Researcher: The target is a mitochondrial import inner membrane translocase subunit from Gnathostomata.

Target sequence: MDPLRAQQLAAELEVEMMADMYNRMTQCCHRKCVPPHYKEAELSKGESVCLDRCVSKYLDIHERMGKKLTELSMQDEELMKRVQQSSGPA

Starting nanobody, numbered sequentially: QVQLQESGGGLVQAGGSLRLSCAASERTVSRYLMGWFRQGPGKEREFAAAIGAFFGFPYYADSVKGRFTISRDNDKNTVYLQMNSLKPDDTAVYYCAAGDPLAVLRRYDPEAYDYWGQGTQVTVSS

Here is the predicted structure of the unmutated complex.
Amino acid sequence: MDPLRAQQLAAELEVEMMADMYNRMTQCCHRKCVPPHYKEAELSKGESVCLDRCVSKYLDIHERMGKKLTELSMQDEELMKRVQQSSGPA
Amino acid sequence: QVQLQESGGGLVQAGGSLRLSCAASERTVSRYLMGWFRQGPGKEREFAAAIGAFFGFPYYADSVKGRFTISRDNDKNTVYLQMNSLKPDDTAVYYCAAGDPLAVLRRYDPEAYDYWGQGTQVTVSS
């Protein structure tokens, strides 16, 4: 695969992961903070505070998971670098 | 607003290494696309590297791939550019930039980035 195309596909994948994160966050925080029988058009102050806290915590979790994924990916890349740097039949 | 400050530039001999740092004034490096651009003498500002928001995928220009490594430390709100095997052609003012997470699709375009640092000079002697 062309290296330029590979990075473009990675960028497209990262955007898709962000969209998926947003959708899941919205559903999770709505379910947690807004009752299923909600009758009011506007959010209460309590619901707004709950949503703000839920969104903030959700994003913090994803930042921590992203860091962990980067650490795991770097371990694999280091291994591949060592294999490639030791390249040749010798 | 987001403010960015680069550091770590200087004079180095060809083949040497430098590590640039970009400190952000807010909780930025994990929630924005973070990029490094450089502008050599008489040249246009050009993309060097970027790291994506949240998931942190790294991206590199062909001219630096394999020699430069972008990384970030979310706890210190700082992005790094490790520059190895430096060449005289790497001589430039290096700028840190931040943009909307979706700008990763336009990562090469300086206009995709909303916030810029003042730049740090890197000079590679032969």

Modeller: All structures and binding outcomes here are predictions, with no measurements behind them.

Researcher: Does D100S/L102S/R107P in the binder's CDR3 improve binding, or is it a liability?

Modeller: It's predicted to be a major liability. L102 rests against target V15, R107 grazes the same helix, and D100 has no steady contact. The candidate has no reliable pose, perhaps because serine gives up hydrophobic contact while proline constrains the loop. The starting design remains the template.

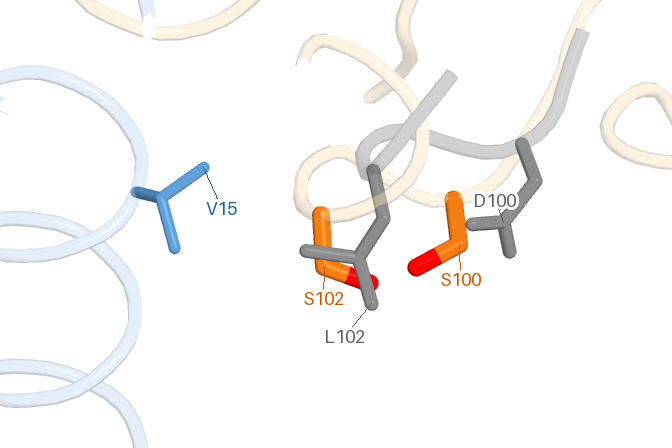
L102S and D100S near target V15, with old side chains gray, new ones orange and target residues blue. Only one of the repeated predictions is pictured each time, with dashes for its possible hydrogen bonds; the discussion ignores those that don't recur across predictions.

Researcher: Does A53G/F54Y in CDR2 strengthen binding?

Modeller: No, predicted binding stays about the same, so neither is kept. Position 53 still brushes target E14 and M18. Y54 retains target M21 but trades L59 for M18, and binder L102 shifts from target V15 to M18, apparently an even exchange.

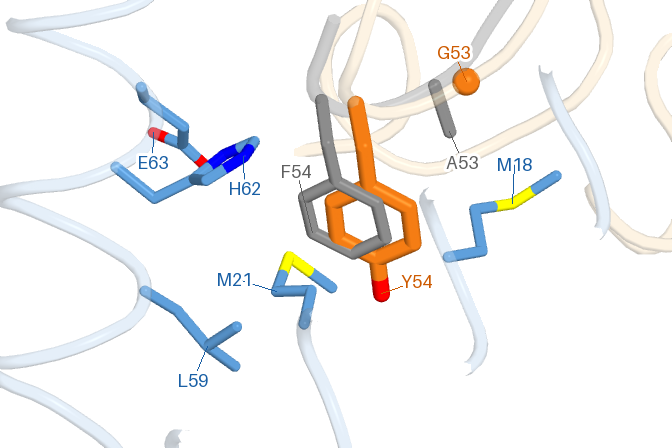
A53G/F54Y beside target M18, M21 and L59.

Researcher: Tighter or looser binding after F57V/L105W?

Modeller: Much looser in the prediction. F57 lies against target A10, L13, E14 and M17, and L105 against A11, E12 and V15. The candidate cannot be placed confidently: valine may be too small for its patch, or tryptophan too bulky for the other.

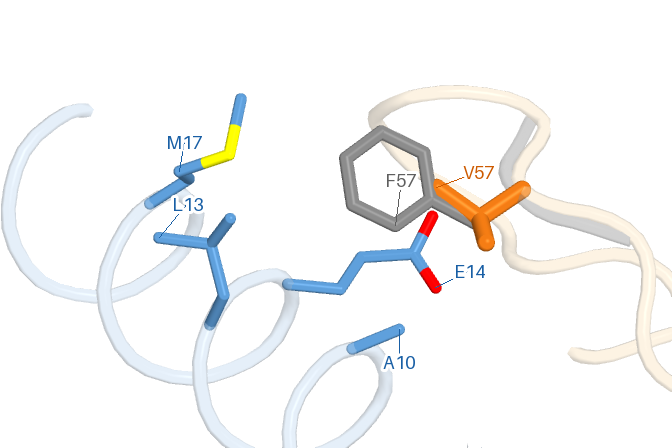
F57V, overlaid on the template's pose, with target A10, L13, E14 and M17.

Researcher: Is F57N/Y59L an improvement or a liability?

Modeller: A severe liability, as modelled. Y59 in CDR2 covers target Q7, A10 and A11 and hydrogen-bonds to E14 and the A10 backbone. Leucine's side chain cannot form those bonds, and asparagine probably suits F57's largely hydrophobic patch poorly. No dependable pose emerges.

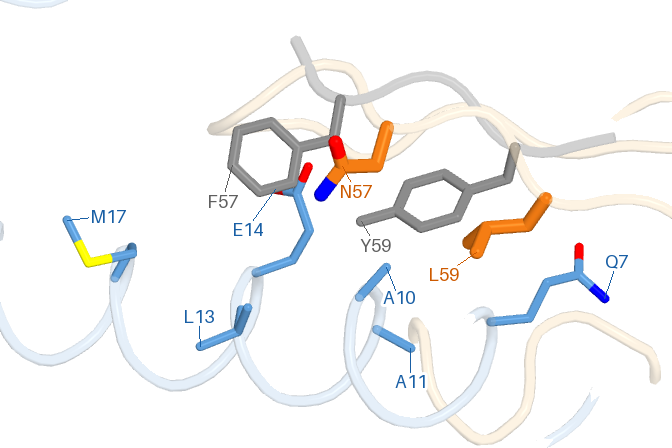
F57N/Y59L with target Q7, A10, E14 and M17.

Researcher: Does A53D/Y59F make binding stronger?

Modeller: No, computed binding gets far weaker, and the pose is uncertain. Phenylalanine lacks the hydroxyl that bonds to target E14, while aspartate brings negative charge near that same glutamate. Either could be responsible.

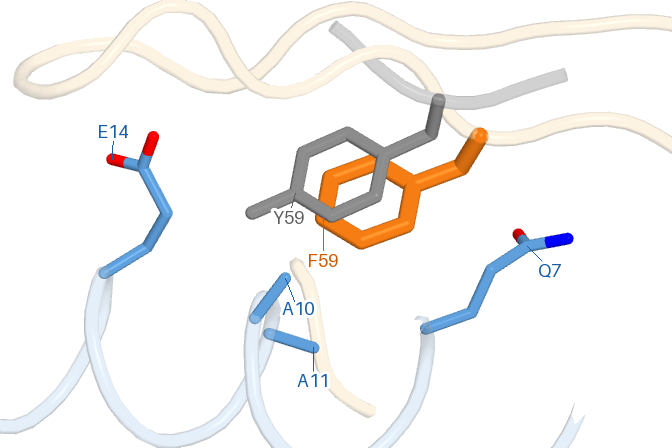
Y59F with target Q7, A10, A11 and E14.

Researcher: Tighter or looser with G52S/R107I?

Modeller: Looser, by prediction. S52 gains a hydrogen bond to target E14, and binder Y108 reaches target L4 and Q7. However, I107 has no steady contact, binder G56 loses its backbone bond to E14, and binder F57 leaves target A10 and L13. The new bond may come at the cost of CDR2's fit.

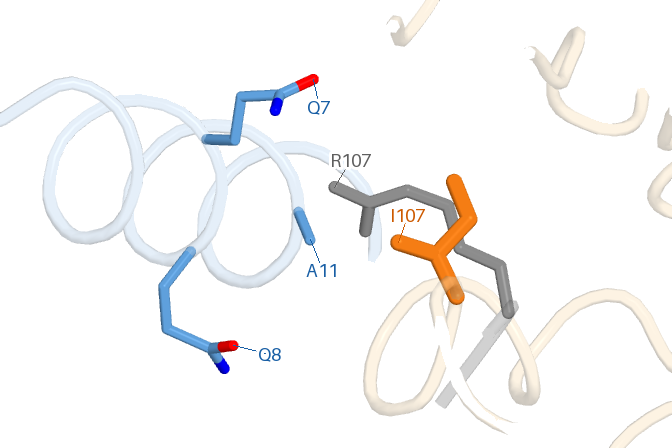
R107I near target Q7, Q8 and A11.

Researcher: Does R31H/L105R help binding or hurt it?

Modeller: It's expected to hurt. R31 in CDR1 forms salt bridges with target D60 and E63 and leans on L59, and histidine keeps none of this. R105 gains a salt bridge to target E12 but loses A11, which apparently doesn't compensate.

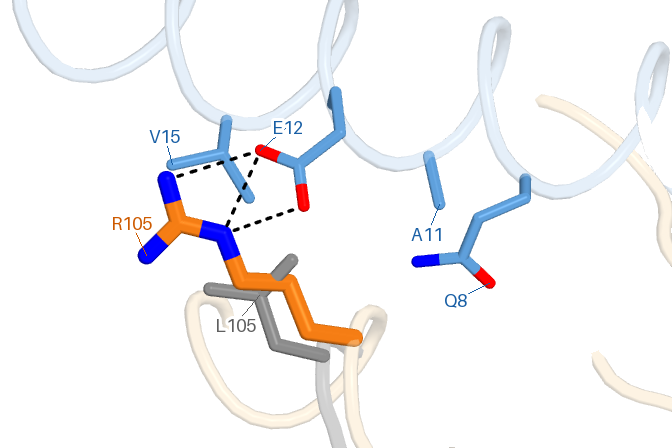
L105R with target A11, E12 and V15.

Researcher: Does F54I/F55L/F57N strengthen binding?

Modeller: No, modelled binding gets weaker. F54 contacts target M21 and L59, while F55 nestles among E14, M17, M18, M21 and H62. With these rings and F57 replaced, no convincing pose remains, suggesting that the methionine-rich surface suits broad aromatic side chains.

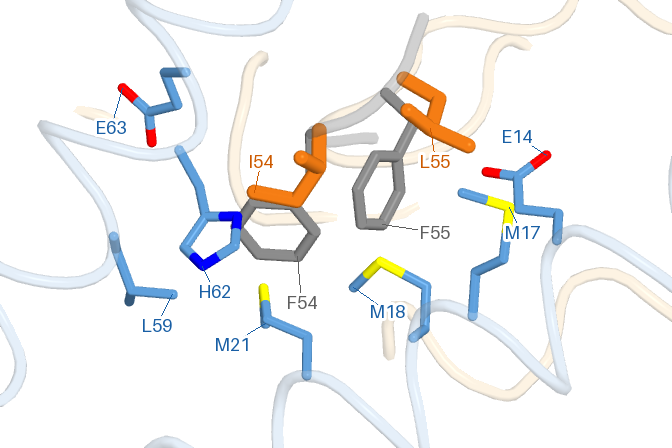
F54I and F55L among target M17, M18, M21, L59 and H62.

Researcher: Tighter or looser after F54Y/G56W/P58T?

Modeller: Tighter in the prediction, and this candidate becomes the template. Y54 keeps target M21 and L59, adding packing and a backbone hydrogen bond with H62. W56 preserves the backbone bond to target E14 and reaches G66, where the absent side chain plausibly leaves room for a large ring. Position 58 still only skims target Q7. The gain belongs to the set as a whole.

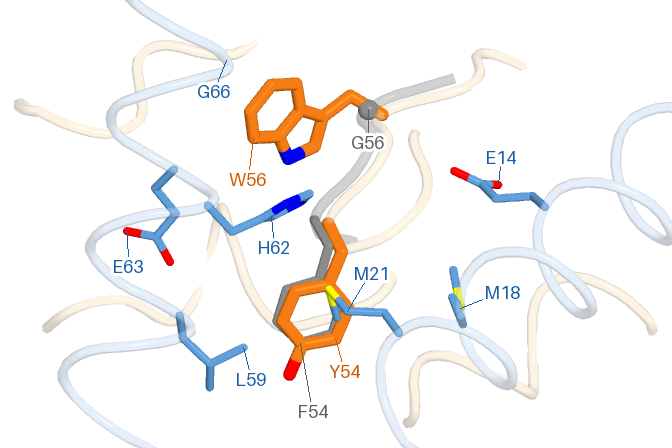
F54Y and G56W with target E14, M21, H62 and G66.

Researcher: Does G52A/Y59M/Y108W improve binding, or is it a liability?

Modeller: It's a large predicted liability, leaving no trustworthy pose. G52 and Y108 make only glancing contact, whereas Y59 packs along the target helix and bonds to its E14. Losing that tyrosine is a likely cause, though added bulk at the other positions could contribute.

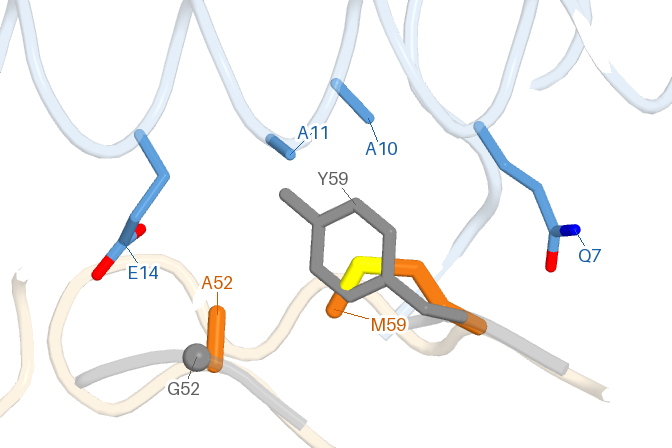
G52A and Y59M with target Q7, A10, A11 and E14.

Researcher: Is binding stronger with F55G/Y59P?

Modeller: No, it's computed to be far weaker, with no settled pose. Glycine removes the ring lying among target M17, M18 and M21. Proline removes the tyrosine's bond to target E14 and may distort the binder's backbone.

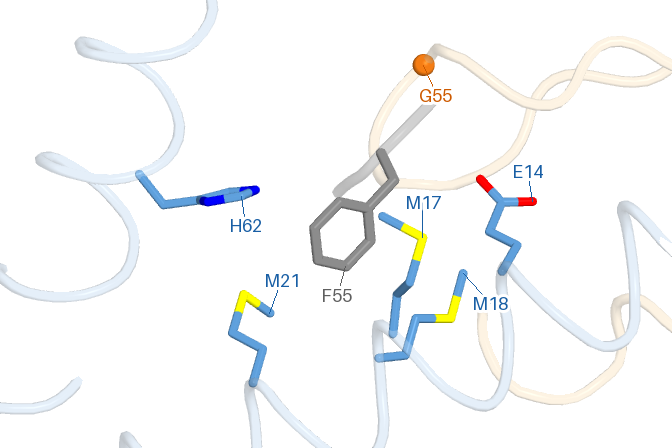
F55G, overlaid on the template's pose, with target M17, M18, M21 and H62.

Researcher: Tighter or looser after S30H/Y59S?

Modeller: Much looser, as predicted, and the placement is unreliable. S30 hydrogen-bonds to target E63, where histidine may fit poorly. Serine at 59 keeps a hydroxyl, but probably can't reach target E14 or cover A10 and A11.

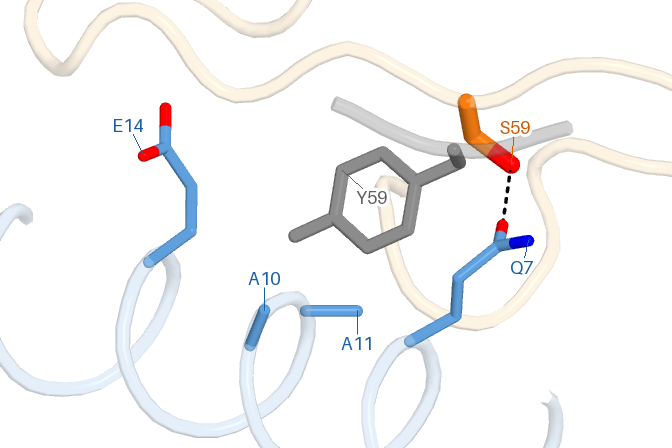
Y59S with target Q7, A10, A11 and E14.

Researcher: Is A53G/R107Q an improvement or a liability?

Modeller: It improves predicted binding, so both join the template. G53 grazes target E14 and M18 as alanine does. Q107 brushes only target Q7, where arginine also skims Q8 and A11, and binder L102 loses target V15. These contacts don't explain the gain.

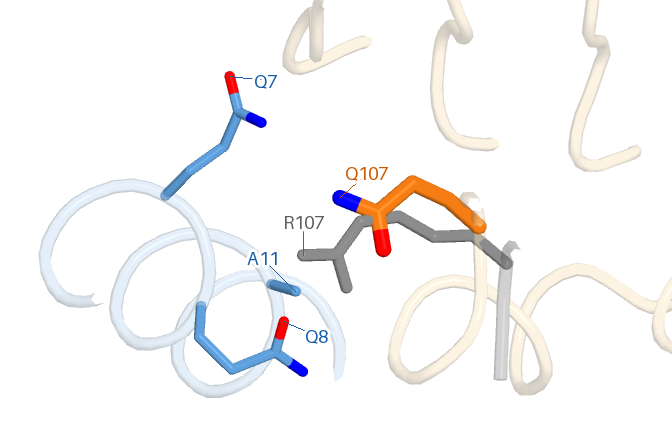
R107Q near target Q7, Q8 and A11.

Researcher: Does R31E/G53P/F55L strengthen binding?

Modeller: No, it's expected to be far weaker, without a credible pose. Glutamate replaces R31's salt bridge to target E63 with likely repulsion. Proline may also strain CDR2, and leucine offers the target's methionines less surface than F55.

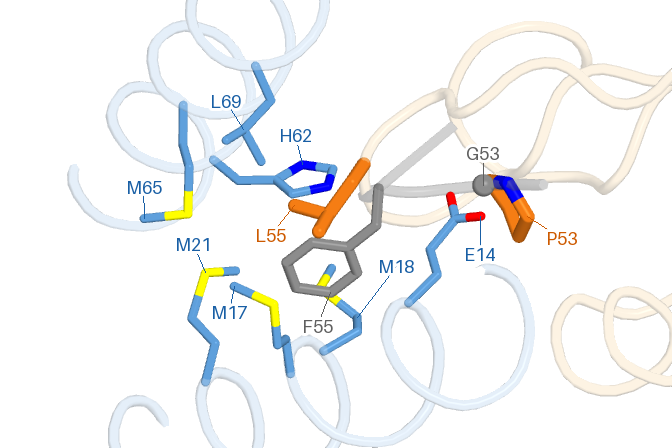
G53P and F55L with target E14, M17, M18 and M21.

Researcher: Tighter or looser with R31W/F55Y?

Modeller: Far looser in the model. W31 keeps target L59 but loses the E63 salt bridge. Y55 bonds to the backbone of target M17 but leaves M21, and binder W56 and F57 lose their backbone bonds to target E14. Accommodating the hydroxyl may displace the loop, though the lost charge could matter too.

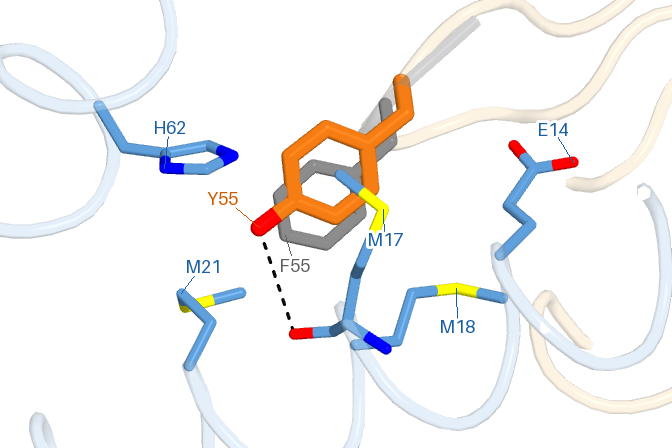
F55Y with target E14, M17, M18 and M21.

Researcher: Does Y54F/F57L help binding, or is it a liability?

Modeller: It's a serious liability in the prediction. F54 trades target L59 for M18. L57 still touches target E14 but loses the backbone bond to it, along with A10, L13 and M17. Binder R27 and S30 also release target E63. Since F54Y is neutral alongside A53G, the lost ring at 57 is the likelier cause.

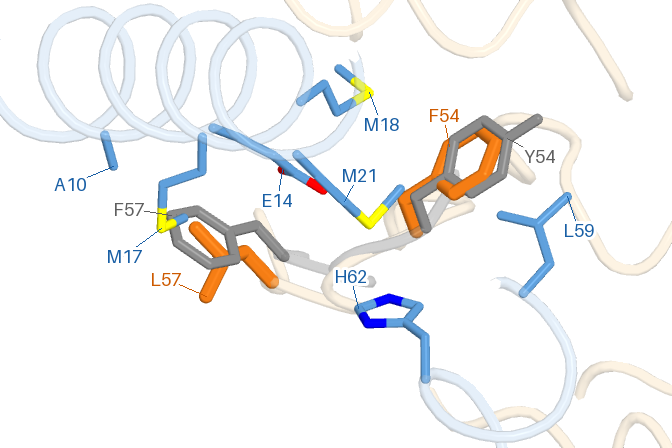
Y54F/F57L with target A10, E14, M17, M21 and H62.

Researcher: Does R27Y/W56N/F57L make binding stronger?

Modeller: No, computed binding gets much weaker. Y27 loses the salt bridge to target E63, N56 gives up packing on E63 and G66 and the backbone bond to E14, and L57 again touches only E14. A regained bond from binder Y59 to the backbone of target A10 seems small compensation.

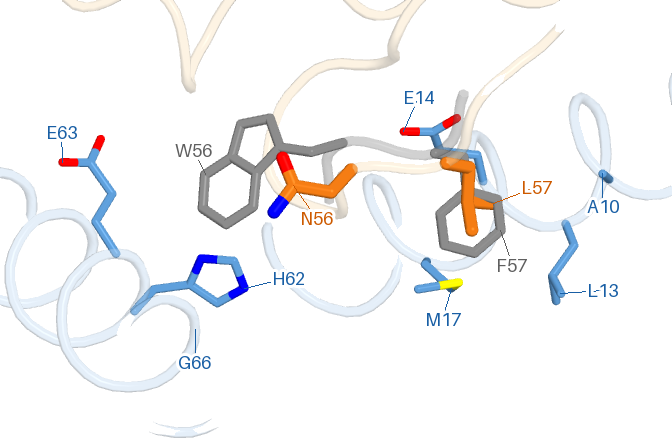
W56N and F57L with target L13, E14, M17, E63 and G66.

Researcher: Tighter or looser after Y54E/F55L/Y59N?

Modeller: Much looser by prediction, with no clear pose. Glutamate puts charge where Y54 meets hydrophobic target M21 and L59, while the other substitutions strip the rings beside target M17 and A10. Lost aromatic packing is a plausible explanation.

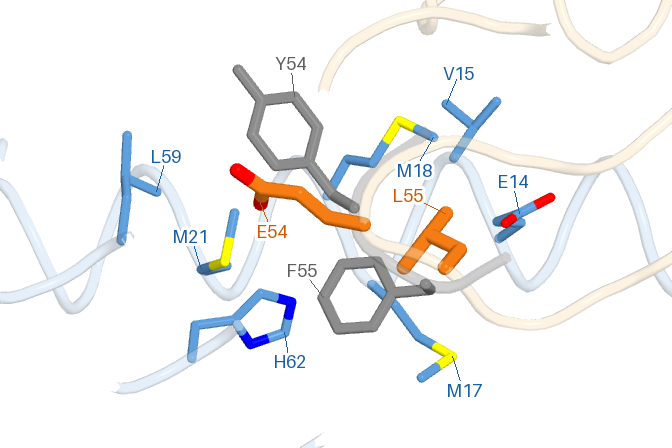
Y54E and F55L, overlaid on the template's pose, with target M17, M18, M21 and L59.

Researcher: Does W56G/G99A/V104L improve binding, or is it a liability?

Modeller: It's a major modelled liability. L104 extends valine's contact with target A11 to E14, V15 and M18, while position 99 still has no steady contact. G56 keeps the backbone bond to target E14 but loses E63 and G66, and binder F57 slips off target A10. This suggests the tryptophan matters, without isolating it.

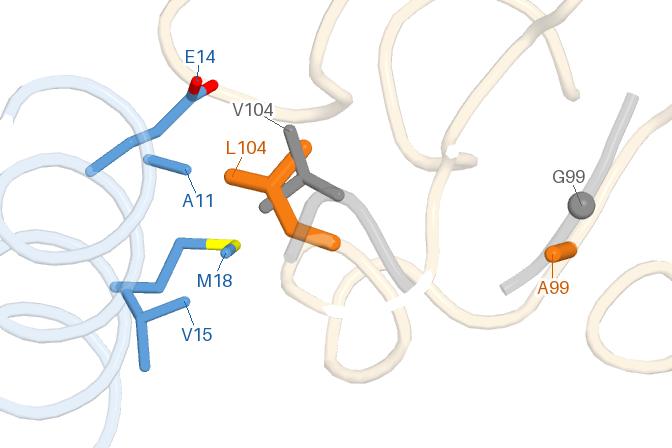
G99A and V104L with target A11, E14, V15 and M18.

Researcher: Which design is best overall?

Modeller: The template carrying A53G/F54Y/G56W/P58T/R107Q. It's predicted to bind far better than the start, with moderate confidence in its interface.

Final sequence: QVQLQESGGGLVQAGGSLRLSCAASERTVSRYLMGWFRQGPGKEREFAAAIGGYFWFTYYADSVKGRFTISRDNDKNTVYLQMNSLKPDDTAVYYCAAGDPLAVLRQYDPEAYDYWGQGTQVTVSS

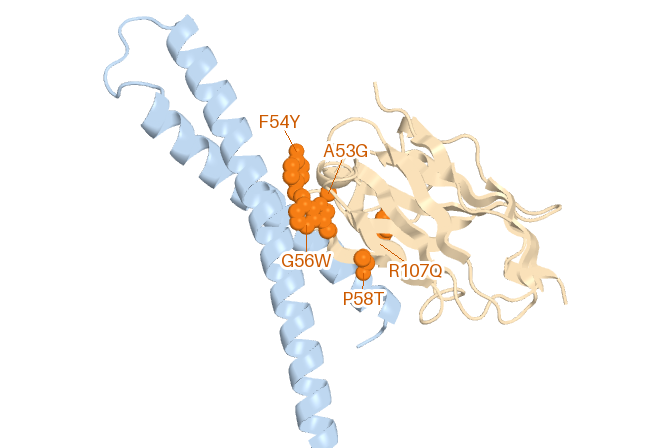
The final complex, with the target pale blue, the binder pale orange and side chains that differ from the start as orange spheres.

Researcher: What does this target want from a binder?

Modeller: The predictions favor an aromatic CDR2. Binder Y54 and F55 cover target M21 and H62, W56 reaches target G66, F57 lies over target L13 and M17, and Y59 covers target A10 and A11. Target E14 takes hydrogen bonds from binder Y59 and the backbone at 56 and 57.

On either side, they favor binder R27, S30 and R31 as positive or polar partners for target E63, and compact hydrophobic residues, binder P101, V104 and L105, along target A11, V15 and M18.

They argue against shrinking the CDR2 rings, adding a hydroxyl at 55, removing the one at 59, or giving up the positive charge at 31. Because the substitutions come in groups, each preference is an inference, but a new hydrogen bond or salt bridge repeatedly fails to pay off when established contacts are lost.